# Reading a SiaC Interface, Side Chain by Side Chain

Let us begin with a threonine, perched where a loop turns into a helix. It belongs to our target, a bacterial SiaC family regulatory phosphoprotein domain-containing protein.

Here is the target sequence: MEALHIEPTKSSPEITFDPGSGILRIQGQSYPENSFQFFEPVFAWLQQYLAQLAGPCTVQLNLDYLNTSSSKCLMDFIDLMEDAYSEGKQVRIEWLYDPDNDSSIELAEEFKEDLSLPFDILKLEE

And here is the starting minibinder, 66 residues forming two helices: HERRREKRRRISNALDPIFRAHVEASMEAARQAGIEEDDDRGEFLRELDIGLGRFIRELTRALLAQ

Every structure and outcome here was computed, and none has been checked by experiment.

In the starting model, that threonine, target T68, met the binder's second helix. The first helix ran past target F36 and K72 and offered arginines to an acidic patch. Each variant was built on the best design so far, called the reference, and ranked against it.

## 1. D16M and R41Y

For binding to the target, D16M with R41Y was predicted to be detrimental. Binder D16, on the first helix, had formed a salt bridge with target K72, and binder R41, on the second, another with target E33. Losing both charge pairs may explain the decline, but the variant could not be placed reliably.

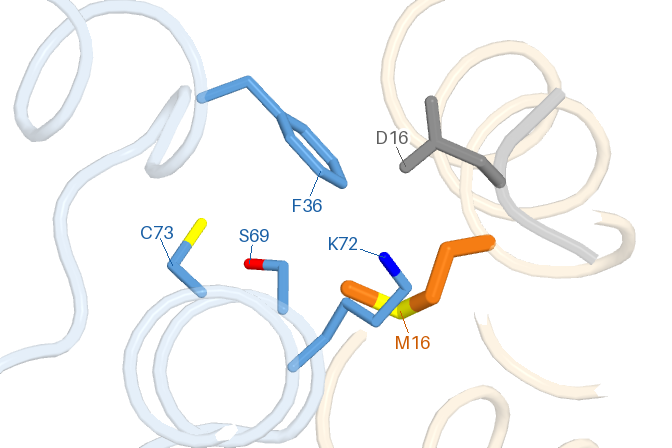
D16M, overlaid on the earlier design's pose, with the old side chain gray, the new one orange, and target F36, S69, K72 and C73 blue. In every panel, a dashed line is a polar contact in that particular model; some don't hold up in repeat predictions, and the text doesn't count them.

## 2. F19I

When F19I was introduced, the modelled complex was far tighter, and this became the reference. The first-helix phenylalanine had rested against target F36, T68, S69 and K72. Isoleucine kept all but T68, while binder S12 and D16 settled against target K72 and the backbone of binder G53 hydrogen-bonded to target T68. Perhaps the smaller hydrophobic side chain let both helices seat better.

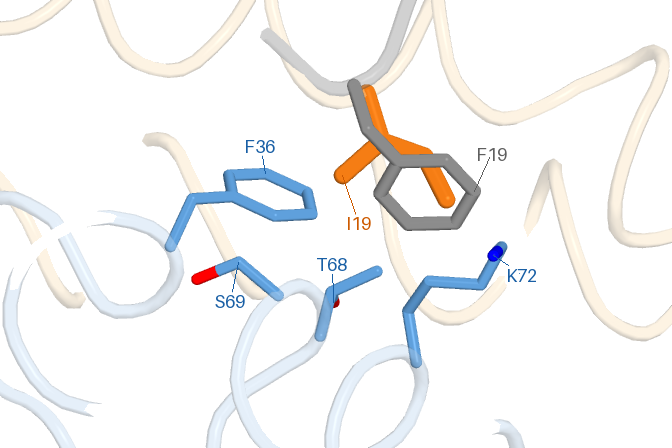
F19I beside target F36, T68, S69 and K72.

## 3. R46M and R57N

With R46M and R57N in place, the binder was expected to bind much as before. On the second helix, R46 had only grazed target Y65, whereas methionine lay against both Y31 and Y65. Position 57 lost a marginal contact with target E110. The added packing brought no net benefit, so the reference stayed.

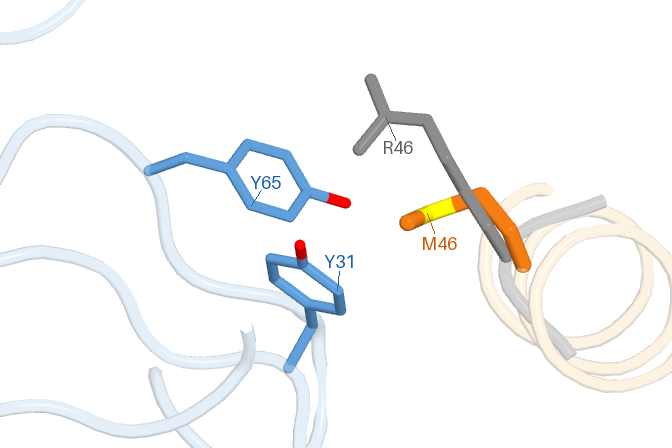
R46M beside target Y31 and Y65.

## 4. D16Q and D49L

For predicted binding, D16Q with D49L was severely detrimental. Binder D49, on the second helix, had nestled against target N67 and hydrogen-bonded to both the backbone and side chain of T68. Leucine's side chain cannot make those bonds, and glutamine at 16 lacks the charge that paired with target K72. Either loss could matter, and no dependable pose emerged.

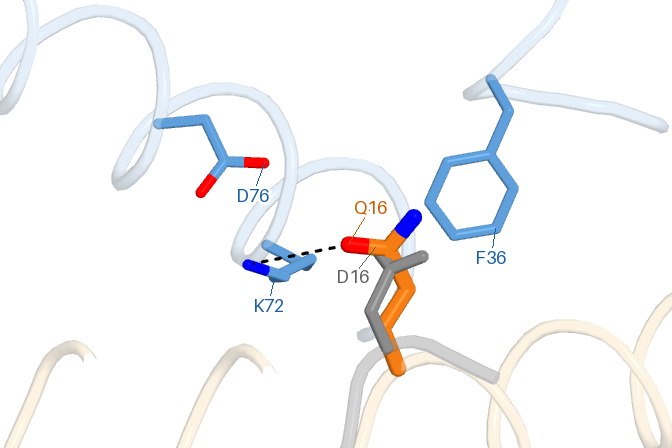
D16Q beside target F36, K72 and D76.

## 5. R5K and D39E

When R5K and D39E were introduced, the computed complex was about as tight as before, and neither was kept. Lysine at binder position 5 preserved a salt bridge with target E82 but let go of D114. Glutamate at 39, on the second helix, lost the bridge to target K10, which suggests that pairing was dispensable.

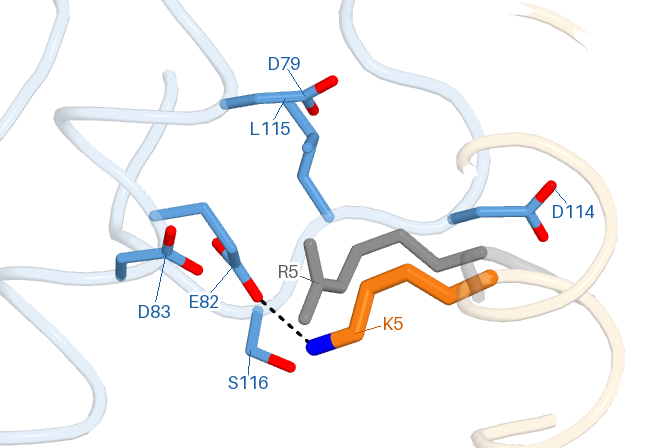
R5K beside target D79, E82, D83 and D114.

## 6. V23G and L52F

Once it carried V23G and L52F, the binder was predicted to hold the target much as before, leaving the reference unchanged. Glycine removed a first-helix contact with target N34, while phenylalanine, like leucine, leaned on target T68 from the second helix. Binder D16 also lost its bridge to target K72. Opposing effects may have cancelled.

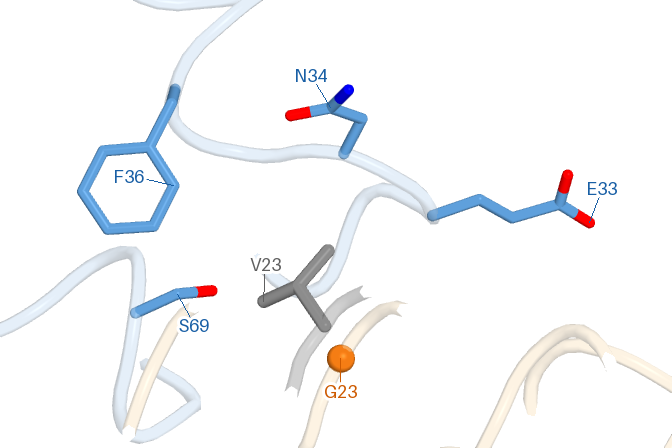
V23G beside target E33, N34, F36 and S69.

## 7. H1M and L52F

For modelled binding, H1M with L52F was beneficial, and both entered the reference. The binder's first residue only brushed target D114, before and after. Binder F52 again lay on target T68, now joined by binder I56. Better packing around the threonine is plausible, but L52F was never tried alone, so we cannot divide the credit.

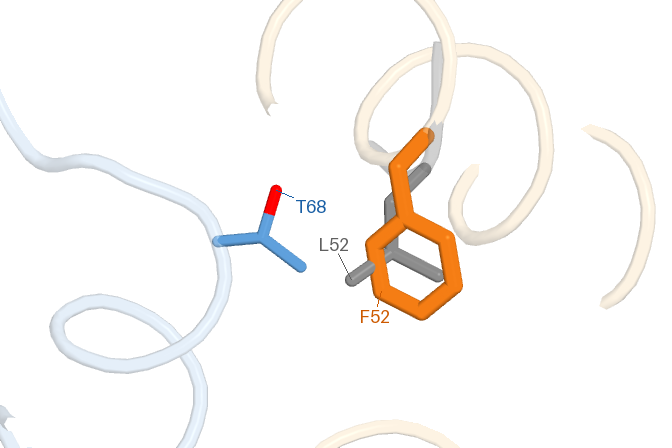
L52F beside target T68.

## 8. R4F and D49T

When R4F and D49T were introduced, the predicted complex was far weaker, with no trustworthy arrangement of the chains. Phenylalanine removed the first-helix charge that had paired with target D114. Threonine at 49 is polar, but probably lacked the reach or charge to reproduce aspartate's bonds to target T68.

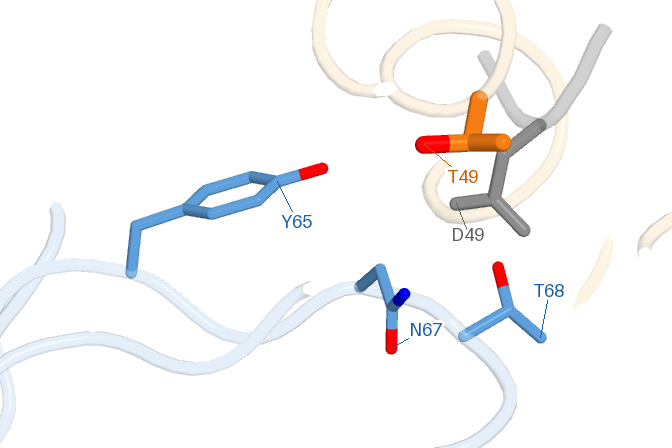
D49T beside target Y65, N67 and T68.

## 9. S12Q and D49S

With S12Q and D49S, the binder was expected to bind much more loosely, and its placement was uncertain. Binder S12 had lightly touched target K72, M75 and D76, where glutamine might crowd the first helix. Serine at 49 removed the carboxylate facing target T68, again pointing to that group's importance.

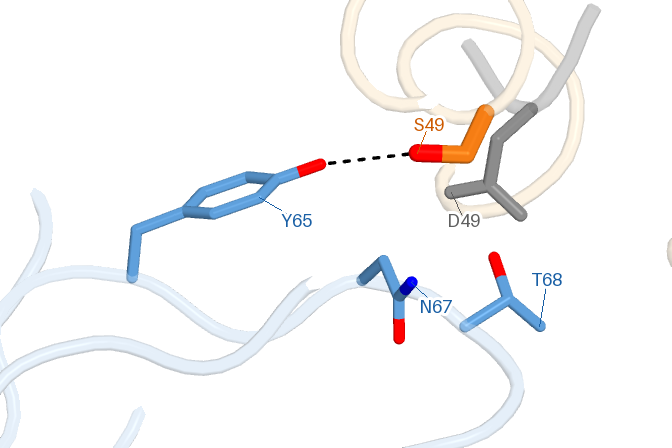
D49S beside target Y65, N67 and T68.

## 10. D16Q and D49E

For computed binding, D16Q with D49E was detrimental. Binder Q16 touched target F36 and K72 without a salt bridge, while binder E49 retained both hydrogen bonds to target T68. Recall that D16Q with leucine at 49 had fallen further, albeit against an earlier reference. Keeping a carboxylate may have softened the loss.

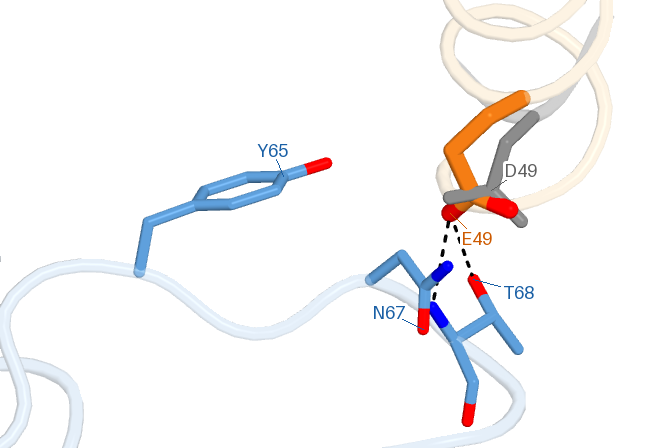
D49E beside target Y65, N67 and T68.

## 11. I56H

When I56H was introduced, predicted affinity was essentially no different, and isoleucine stayed. Both side chains reached from the second helix to rest on target T68. This position apparently accepted a polar ring as readily as a branched hydrocarbon.

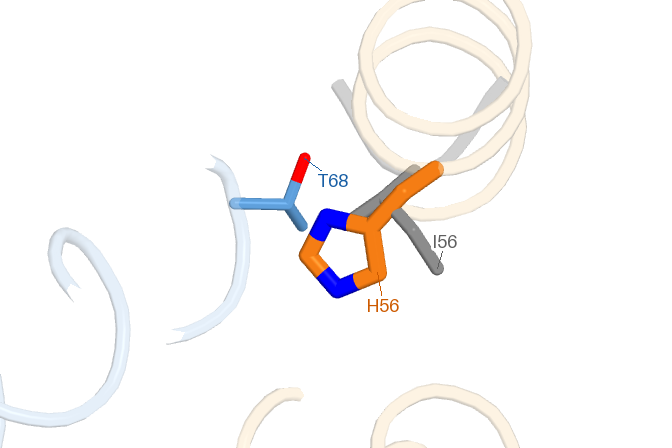
I56H beside target T68.

## 12. R20M

Once R20M was made, the binder was predicted to bind far more loosely. Arginine and methionine both lay against target F36 from the first helix, although binder D16 stopped packing against target K72. The contacts hardly explain so large a drop. Arginine's charge may have favored the aromatic ring or helped position binder D16.

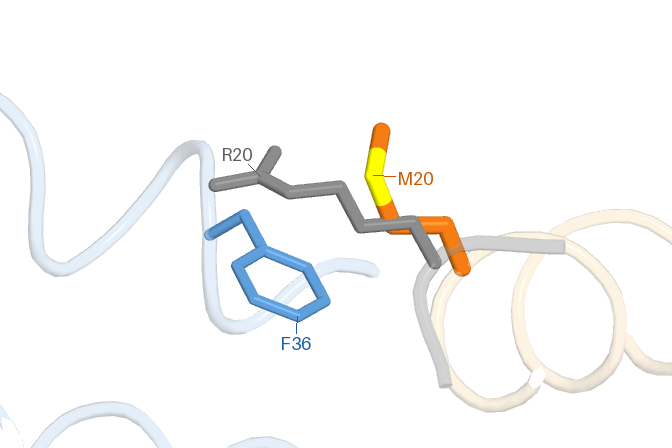
R20M beside target F36.

## 13. V23I

For expected binding, V23I was neutral and was not retained. Valine had touched target N34 and F36 in this reference, and the longer isoleucine touched F36 and S69. The extra carbon seemingly just traded one neighbor for another.

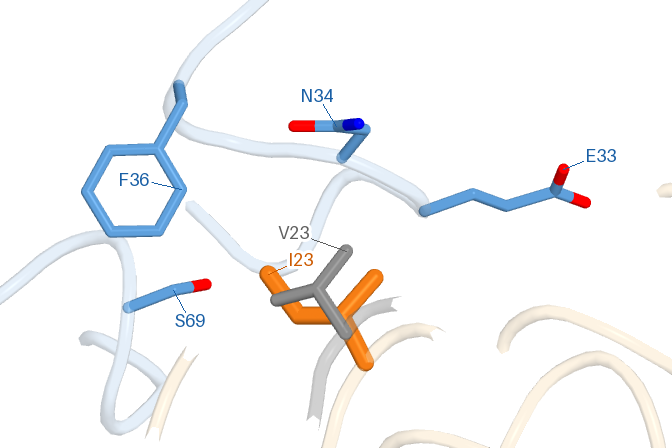
V23I beside target E33, N34, F36 and S69.

## 14. D16E and D38K

When D16E and D38K were introduced, the modelled complex was tighter, giving a new reference. Binder E16 kept the bridge to target K72 and also reached F36, though it remained near the like charge of target D76. Position 38, on the second helix, made no lasting contact either way. Glutamate's reach is a tempting explanation, but the charge reversal could also have suited this acidic target.

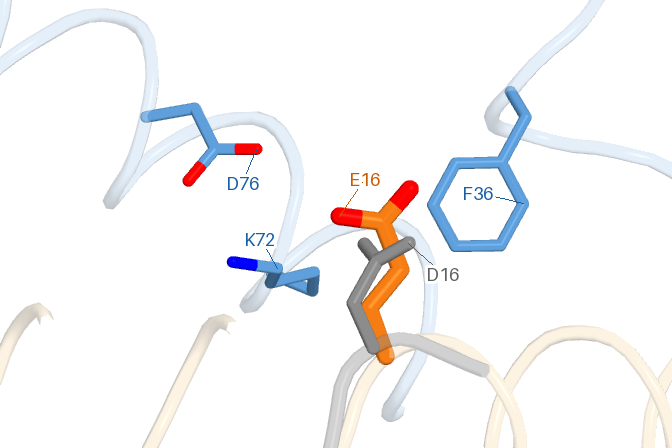
D16E beside target F36, K72 and D76.

## 15. R3T and L45M

With R3T and L45M, the binder was computed to bind about as before, and neither was carried forward. Binder R3, in the opening loop, gave up a salt bridge to target E82 and a hydrogen bond to S116. Methionine at 45 preserved leucine's packing against target E33. New second-helix contacts with target K10, S11 and Y31 may have compensated.

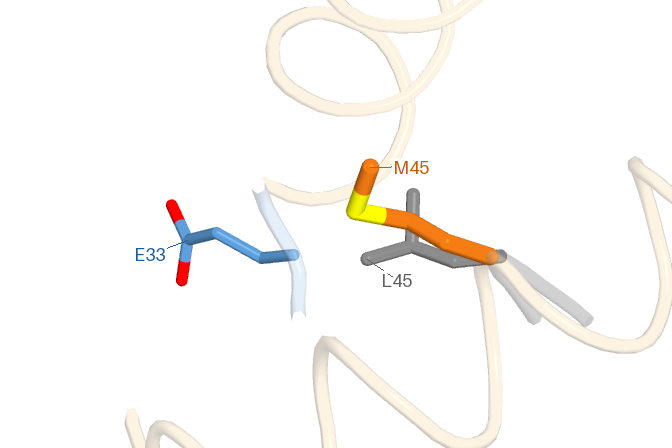
L45M beside target E33.

## 16. N13Q and M27H

For predicted binding, N13Q with M27H was detrimental. Along the first helix, histidine kept methionine's contact with target E33 and added a hydrogen bond to its backbone. However, glutamine lost asparagine's bond to target K72, and binder S12 lost contacts with target K72 and M75. Those losses may have outweighed the gain.

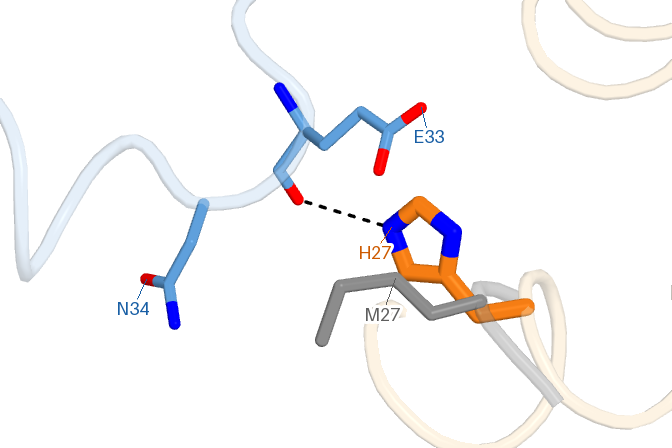
M27H beside target E33 and N34.

## 17. V23Y and E24S

When V23Y and E24S were introduced, the computed complex was weaker. Tyrosine exchanged valine's contact with target N34 for packing against S69 and a hydrogen bond to the T68 backbone. Position 24 lost a faint touch on target N34. The bulky ring may have shifted the first helix, since binder S12 also lost contacts.

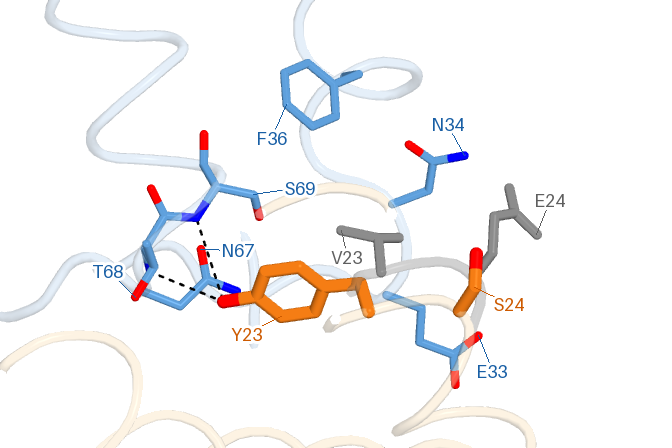
V23Y and E24S beside target N34, F36, T68 and S69.

## 18. N13Y and I19F

Once it carried N13Y and I19F, the binder was expected to bind more loosely. Tyrosine at 13 lost the hydrogen bond to target K72, while phenylalanine at 19 met the same target residues as isoleucine in this reference. The result agreed with the earlier preference for isoleucine, though either mutation could have contributed.

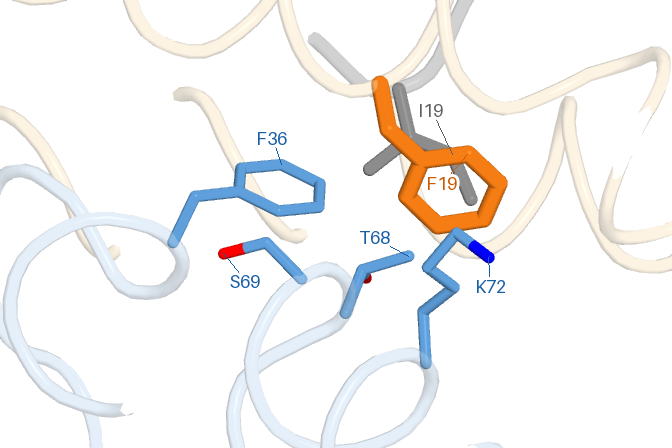
I19F beside target F36, T68, S69 and K72.

## 19. R4A and V23H

For modelled binding, R4A with V23H was detrimental. Alanine still touched target D114 but could not form a salt bridge. Histidine left target N34 for E33, hydrogen-bonding to its backbone, while binder I19 lost contact with target F36. Both the lost charge and the disturbed packing are plausible causes.

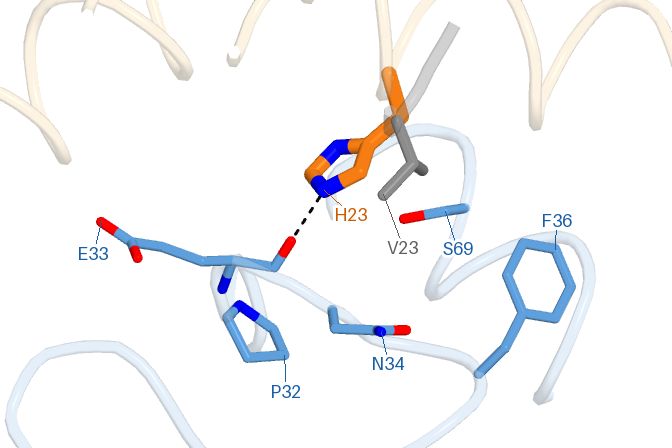
V23H beside target E33, N34, F36 and S69.

## What this target wants

The best design was variant 14, carrying H1M, D16E, F19I, D38K and L52F. It ranked far above the start, with a confidently predicted interface.

Here is its sequence: MERRREKRRRISNALEPIIRAHVEASMEAARQAGIEEKDDRGEFLRELDIGFGRFIRELTRALLAQ

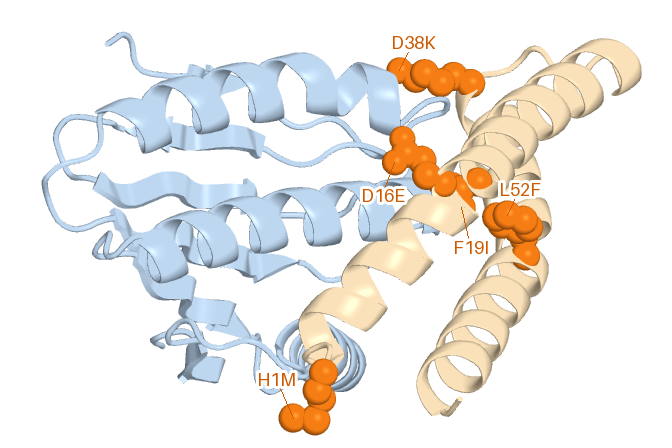
The final complex, with the target pale blue, the binder pale orange, and side chains that differ from the start as orange spheres.

So what did the predictions favor? The clearest evidence came from single mutations facing target F36: isoleucine over phenylalanine at binder position 19, and arginine over methionine at 20. They also favored aspartate at 49, hydrogen-bonded to target T68. Every replacement there fared worse, especially the uncharged ones, although each came with a second mutation.

Paired mutations suggested, less firmly, that the binder should offer glutamate at 16 and asparagine at 13 to target K72, phenylalanine at 52 to target T68, and arginine at 4 to target D114. Binder R5, R8 and R9 supplied further salt bridges to the acidic patch.

The predictions argued against removing the charge at binder positions 4, 16, 20 or 49, and against placing a ring at 23, where valine or isoleucine sufficed. Above all, they favored preserving the fit around target F36, T68 and K72 over adding hydrogen bonds at its expense.